Researcher: The target is a long-chain-fatty-acid–CoA ligase from Strongyloidea, possibly one domain of it: MSYREVEAKVSVVAAGLKDLATGDEPKVVIFAETRAHWLITALACFRANIPIVTVYATLGEDAIAHAIDETGSSILVTSSELLVKVVNLGKRCASLHTLVYFPKVDKAAPEPDLTQFQYVYIT

The starting nanobody, numbered sequentially, is: QVQLQESGGGLVQAGGSLRLSCAASGNIIYILEYGWYRQAPGKEREFVAAIYARSNTKYADSVKGRFTISRDNAKNTVYLQMNSLKPEDTAVYYCASNNDPYWGQGTQVTVSS

Backbone model:
């Protein structure tokens, strides 16, 4: 992914997240491998002045839920590869209503059941 | 997986109005960003308008005040309302998203003087 491609993606994600980050003290939880999508999300949050909560991709559901509940985060950003780990968080975490995820570049994979989230966005 | 289909183009007189639609296939999954682009014969494709998440919008200077982008999440559809059309707006209009950069056939808009 080139610098220009990264910058374009950061700009789109920042504008989208700023529009989604409403209410008192909105926070974004980033649950992604430390790769391009993680960096894009982190830079987008910095650009949009949104506090971030990082959760390493190796953590299990309990650890992710704990981080979300402790921070009161409303938005979870993740990758399509990690969606299976978060499917139950929409009902489990009272503050969490919105999921944003990056699709696979080369292939469309079937998404898991994401109906526990009130709002789901693909970017 | 997500497919975008443009419609609503046609022939219109200068000063007239036209509304383009961009329908996305899918259920409860919304596209974070929709963009309209256009390409006139012999010119490069140019940005027209974008809408993000709920209501945040951006416009090219050449269309500000004349074009309005909006979205209806219940219908998973984005609209481009084009008012005060000029012959220089003649182009093929494309709907695209950041998560699906492939361009379709578009919809032809022709503005006669």
């Amino acid at each position: 992914m080139s610098y220009r491609e990264v910058e374009a993606k950061v700009s789109v994600v920042a504008a989208g997240l700023k529009d989604l980050a409403t209410g008192d003290e909105p926070k974004v939880v980033i649950f992604a491998e430390t790769r391009a999508h993680w960096l894009i999300t982190a830079l987008a949050c910095f650009r949009a002045n949104i506090p971030i909560v990082t959760v390493y991709a190796t953590l299990g559901e309990d650890a992710i839920a704990h981080a979300i509940d402790e921070t009161g985060s409303s938005i979870l950003v993740t990758s399509s590869e990690l969606l299976v780990k978060v499917v139950n968080l929409g009902k489990r975490c009272a503050s969490l209503h919105t999921l944003v995820y990056f699709p696979k570049v080369d292939k469309a994979a079937p998404e898991p059941d994401l109906t526990q989230f009130q709002y789901v966005y693909i970017t | 997986q997500v497919q975008l289909q443009e419609s609503g183009g046609g022939l219109v007189q200068a000063g007239g109005s036209l509304r383009l639609s961009c329908a996305a296939s899918g259920n409860i999954i919304y596209i974070l960003e929709y963009g309209w682009y256009r390409q006139a014969p012999g010119k490069e494709r140019e940005f027209v308008a974008a809408i993000y998440a709920r209501s945040n919008t951006k416009y090219a200077d050449s269309v500000k005040g004349r074009f309005t982008i909006s979205r209806d999440n219940a219908k998973n559809t984005v609209y481009l309302q084009m008012n005060s059309l000029k012959p220089e707006d003649t182009a093929v209009y494309y709907c695209a998203s950041n998560n699906d950069p492939y361009w379709g056939q578009g919809t032809q808009v022709t503005v006669s003087s």

Modeller: Every structure and binding verdict here comes from prediction, not measurement.

Researcher: The first step swaps the binder's tyrosine 30 to glutamine, glutamate 33 to aspartate, asparagine 98 to serine and asparagine 99 to arginine. How does it fare?

Modeller: It ranks worse than the start. The original residues touch the target's Lys9, Val12, Pro103 and Val120–Ile122 strand. The variant has no reliable pose, so the cause is unclear.

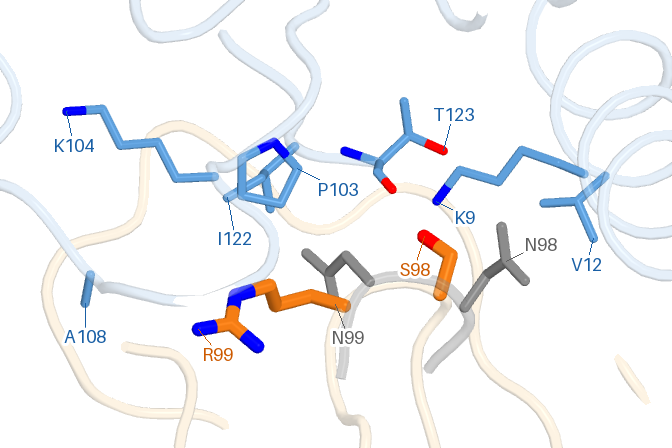
Arg99 and Ser98 overlaid on the earlier pose near target Lys9 and Ile122, with old side chains gray, new ones orange and the target blue. Only one of the repeated predictions is pictured each time, with dashes for its possible hydrogen bonds; the discussion ignores those that don't recur across predictions.

Researcher: And asparagine 98 to aspartate, in CDR3?

Modeller: That ranks better and becomes the current lead. Asn98 rests against target Lys9 and Val12. Aspartate, similarly sized but negative, keeps Val12 and forms a salt bridge with Lys9, probably explaining the gain.

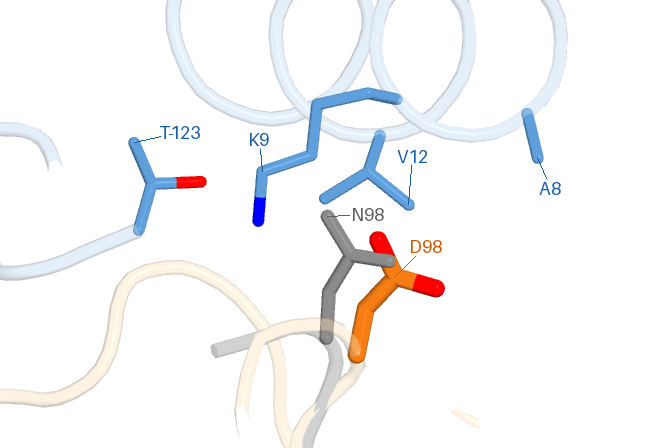
Asparagine 98 to aspartate, beside target Lys9 and Val12.

Researcher: Tyrosine 52 to phenylalanine, in CDR2?

Modeller: It underperforms badly in silico. Tyr52 lies against target Ala15, and removing its hydroxyl leaves no trustworthy pose. That contact doesn't explain the drop.

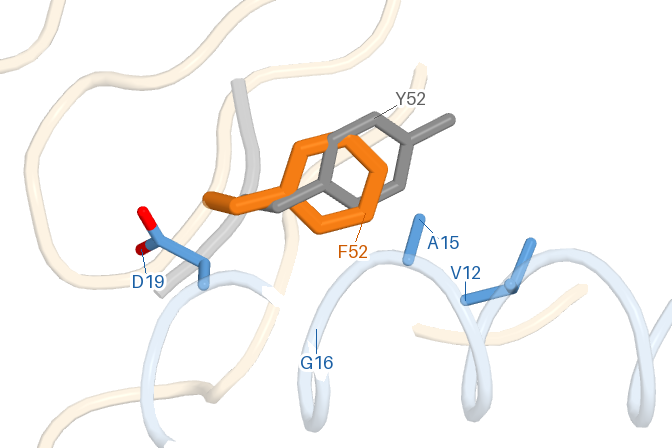
Tyrosine 52 to phenylalanine, near target Ala15 and Asp19.

Researcher: What about isoleucine 29 to tyrosine, tyrosine 30 to isoleucine, isoleucine 31 to leucine and alanine 53 to proline?

Modeller: Far worse in rank. Ile29, Tyr30 and Ala53 all contact the target's Val120–Ile122 strand, which Ile31 only grazes. With the new pose uncertain, no single swap can be blamed.

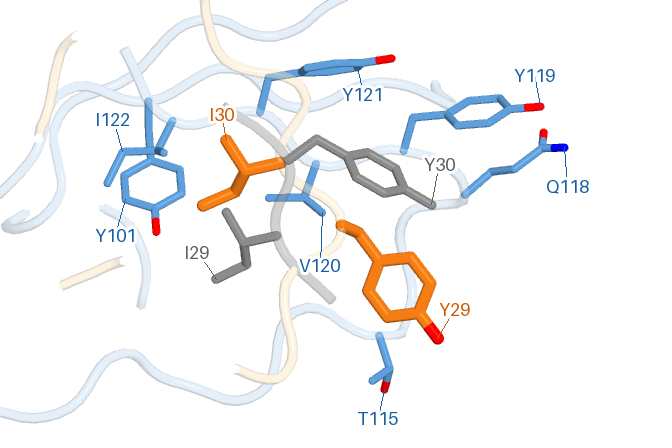
Tyr29 and Ile30 overlaid on the earlier pose, near target Tyr101 and Tyr121.

Researcher: Tyrosine 30 to proline, in CDR1?

Modeller: This is expected to reduce affinity sharply. Tyr30 pairs its backbone with target Val120 and Ile122 and leans on Tyr121. Proline lacks both the amide hydrogen and the aromatic ring, plausibly weakening that grip, though no dependable pose emerges.

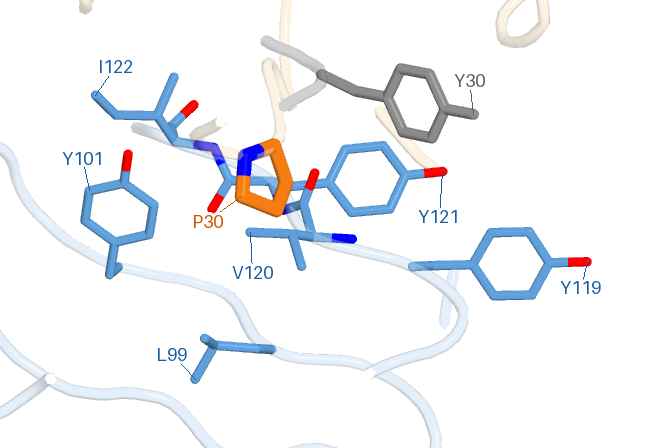
Pro30 overlaid on the earlier pose, beside target Val120, Tyr121 and Ile122.

Researcher: Proline 101 to aspartate?

Modeller: It ranks far worse, with no convincing pose. Pro101 has no lasting target contact, so any role in shaping CDR3 is conjecture.

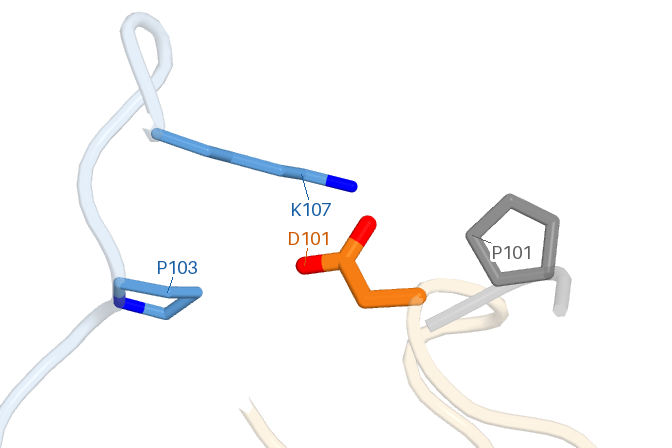
Asp101 overlaid on the earlier pose, with target Pro103 and Lys107.

Researcher: Isoleucine 28 to serine, isoleucine 29 to tyrosine and leucine 32 to phenylalanine?

Modeller: The trio outperforms the current lead in silico and replaces it. Phe32 keeps leucine's contacts and also reaches target Val12, Val13 and Val100, suggesting a fuller fit between helix and strands. Tyr29 trades target Ile122 for Leu114 and hydrogen-bonds to Pro112's backbone. Position 28 loses only a faint contact. The credit can't be divided.

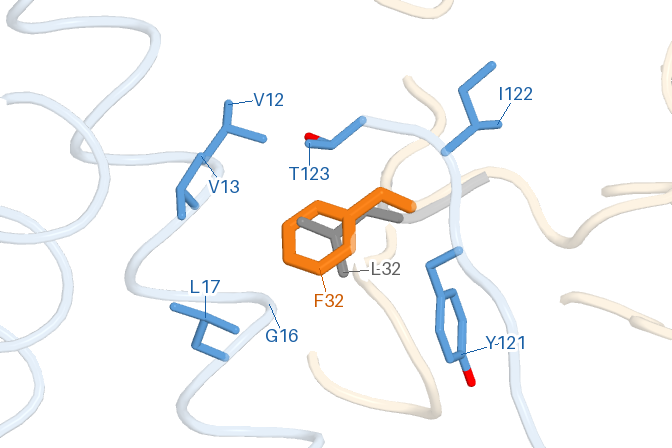
Leucine 32 to phenylalanine, among target Val12, Val13 and Tyr121.

Researcher: Tyrosine 52 to phenylalanine, alanine 53 to proline, asparagine 56 to threonine and asparagine 99 to phenylalanine?

Modeller: Together they are expected to enhance affinity, and all carry forward. Phe52 extends along the target helix to Gly16 and Asp19, while Pro53 adds Asp19 and Tyr121. Thr56 exchanges a hydrogen bond to target Ala15 for a second to Asp19. Phe99 spreads from target Ile122 to Pro103 and Thr123. Broader packing may be the benefit, but Phe52 alone ranked far worse, so context evidently matters.

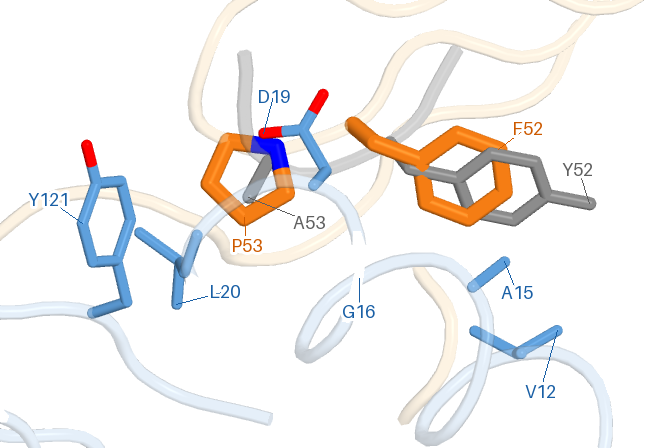
Alanine 53 to proline and tyrosine 52 to phenylalanine, near target Gly16, Asp19 and Tyr121.

Researcher: Tyrosine 29 to glutamate, phenylalanine 52 to serine, proline 53 to tyrosine and aspartate 98 to glutamine?

Modeller: That ranks far below the current lead, and the pose shifts. Glu29 loses its hold on the target, Ser52 retains just a hydrogen bond to Asp19, and Tyr53 leaves Gly16 and Asp19. Neutral Gln98 cannot form the salt bridge to target Lys9. Any of these could contribute.

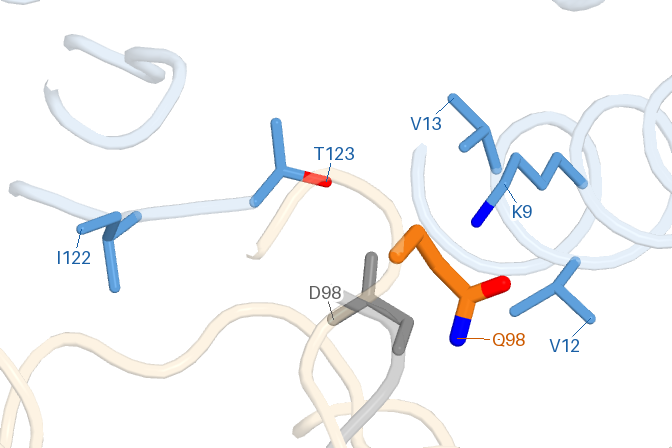
Aspartate 98 to glutamine, near target Lys9 and Thr123.

Researcher: Tyrosine 30 to serine, isoleucine 31 to leucine, glutamate 33 to glycine and serine 55 to glycine?

Modeller: It underperforms in silico. Ser30 loses the backbone bond to target Val120, Gly33 loses Val12, and Asp98's salt bridge disappears. Leu31 stays peripheral. Gly55 gains a backbone bond to target Asp19, apparently too little compensation.

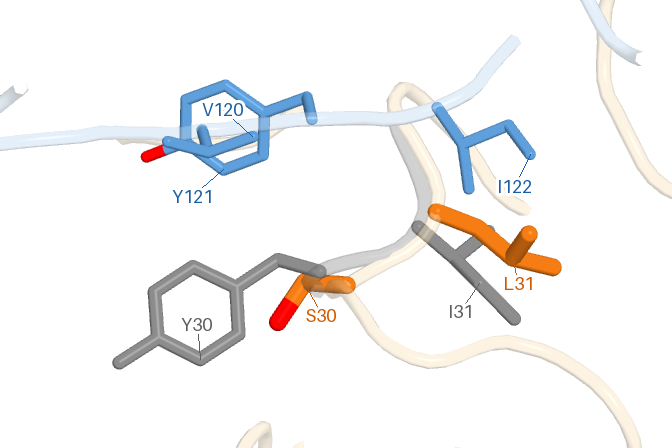
Tyrosine 30 to serine and isoleucine 31 to leucine, beside target Val120, Tyr121 and Ile122.

Researcher: Lysine 58 to valine?

Modeller: Expect a large reduction in affinity. Lys58 only brushes target Ala15, and valine makes no stable contact. Asp98 also loses hydrogen bonds to target Lys9 and Thr123, so the effect may be indirect.

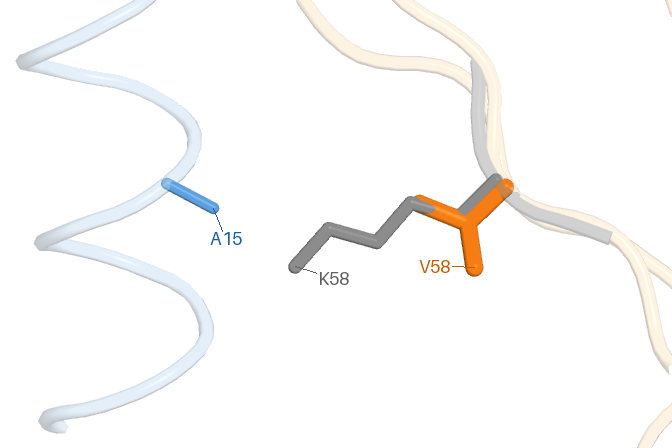
Lysine 58 to valine, with target Ala15.

Researcher: Tyrosine 30 to serine, isoleucine 31 to leucine, aspartate 98 to proline and aspartate 100 to glycine?

Modeller: This step ranks far worse. Pro98 gives up the salt bridge and hydrogen bonds, hardly reaching target Lys9, and Phe99 moves off Pro103 and Ile122. Ser30 again loses its bond to target Val120, while positions 31 and 100 remain marginal. Both loops seem less well anchored.

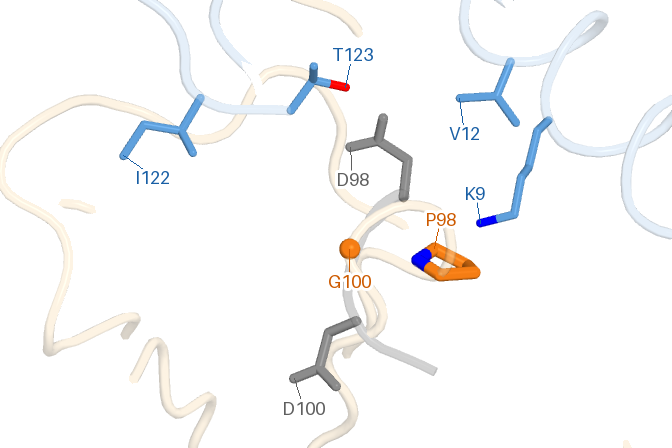
Aspartate 98 to proline and aspartate 100 to glycine, near target Lys9 and Thr123.

Researcher: Tyrosine 30 to leucine, phenylalanine 32 to leucine, proline 53 to leucine and arginine 54 to alanine?

Modeller: It underperforms heavily in silico. The pose moves, and Leu30 loses target Val120. Leu32 no longer reaches the target helix or Val100, Leu53 keeps only Tyr121, and Ala54 abandons arginine's contacts with Asp19, Leu20 and Thr22. Staying hydrophobic seems insufficient without the matching shape.

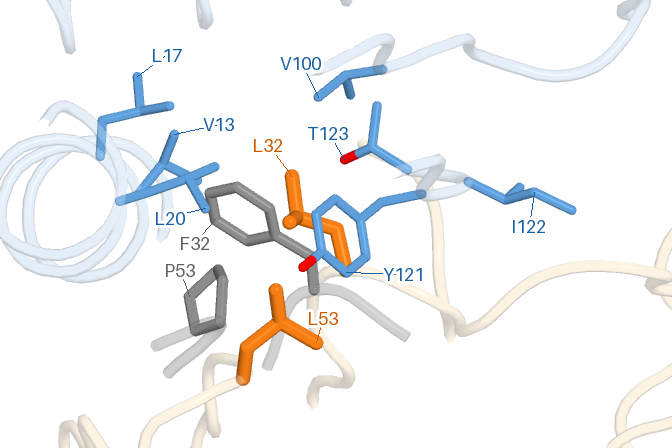
Phenylalanine 32 to leucine and proline 53 to leucine, near target Val13, Leu20 and Tyr121.

Researcher: Tyrosine 30 to proline, serine 55 to glycine and aspartate 98 to proline?

Modeller: The ranking is worse. Pro30 keeps the backbone bond to target Ile122 but not Val120, consistent with its missing amide hydrogen. Pro98 keeps a backbone bond to target Lys9 but no salt bridge, and Gly55 stays marginal. Elsewhere, binder Glu44 pairs with target Arg4, which might soften the loss.

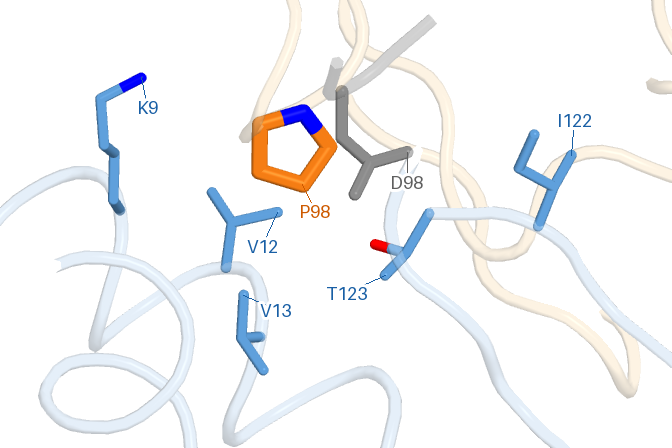
Aspartate 98 to proline, near target Lys9, Val12 and Val13.

Researcher: Tyrosine 30 to glycine, isoleucine 31 to leucine, serine 55 to lysine and phenylalanine 99 to arginine?

Modeller: Affinity is expected to be greatly reduced. Two rings go, from against target Tyr121, Pro103 and Ile122, and arginine may suit that nonpolar patch poorly. Positions 31 and 55 had little contact. Without a credible pose, this remains inference.

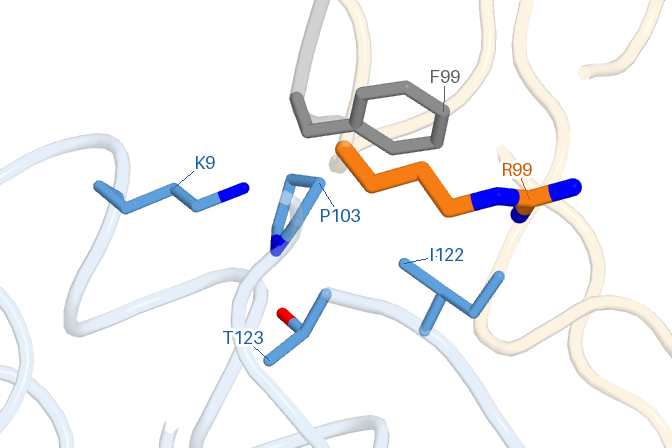
Arg99 overlaid on the earlier pose, near target Lys9, Pro103 and Ile122.

Researcher: Tyrosine 30 to proline, lysine 58 to valine and aspartate 100 to glycine?

Modeller: It ranks far worse. Pro30 loses the bond to target Val120, and Phe32 and Pro53 shed helix contacts. Neither Val58 nor Gly100 holds the target. The first two swaps each underperformed alone, so both may contribute.

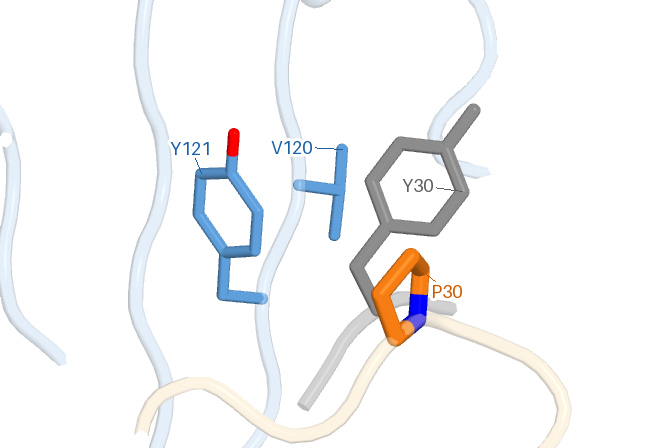
Tyrosine 30 to proline, beside target Val120 and Tyr121.

Researcher: Which design comes out on top?

Modeller: The lead from step eight, which also carries the swaps of steps two and seven. It ranks far better than the start, with a confidently predicted interface: QVQLQESGGGLVQAGGSLRLSCAASGNSYYIFEYGWYRQAPGKEREFVAAIFPRSTTKYADSVKGRFTISRDNAKNTVYLQMNSLKPEDTAVYYCASDFDPYWGQGTQVTVSS

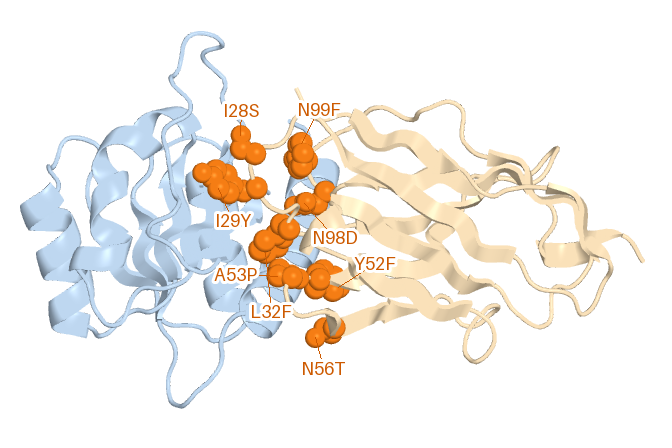
The final complex, target pale blue and binder pale orange, with side chains that differ from the start as orange spheres.

Researcher: What does this target want from a binder?

Modeller: The predictions favor backbone pairing from binder positions 30 and 32 to the target's Val120–Ile122 strand, with tyrosine at 29 and 30 and phenylalanine at 32. Along the target helix, they favor Phe52 and Pro53 for packing, with Arg54 and Thr56 hydrogen-bonding to Asp19. CDR3 does best with aspartate at 98, opposite target Lys9, and phenylalanine at 99, against Pro103 and Ile122. Of these gains, only Asp98 is isolated by a single swap.

They argue against replacing Tyr30, removing the charge at 98 or introducing Phe52 alone. They also disfavor valine for Lys58 and aspartate for Pro101, although those positions have almost no direct contact.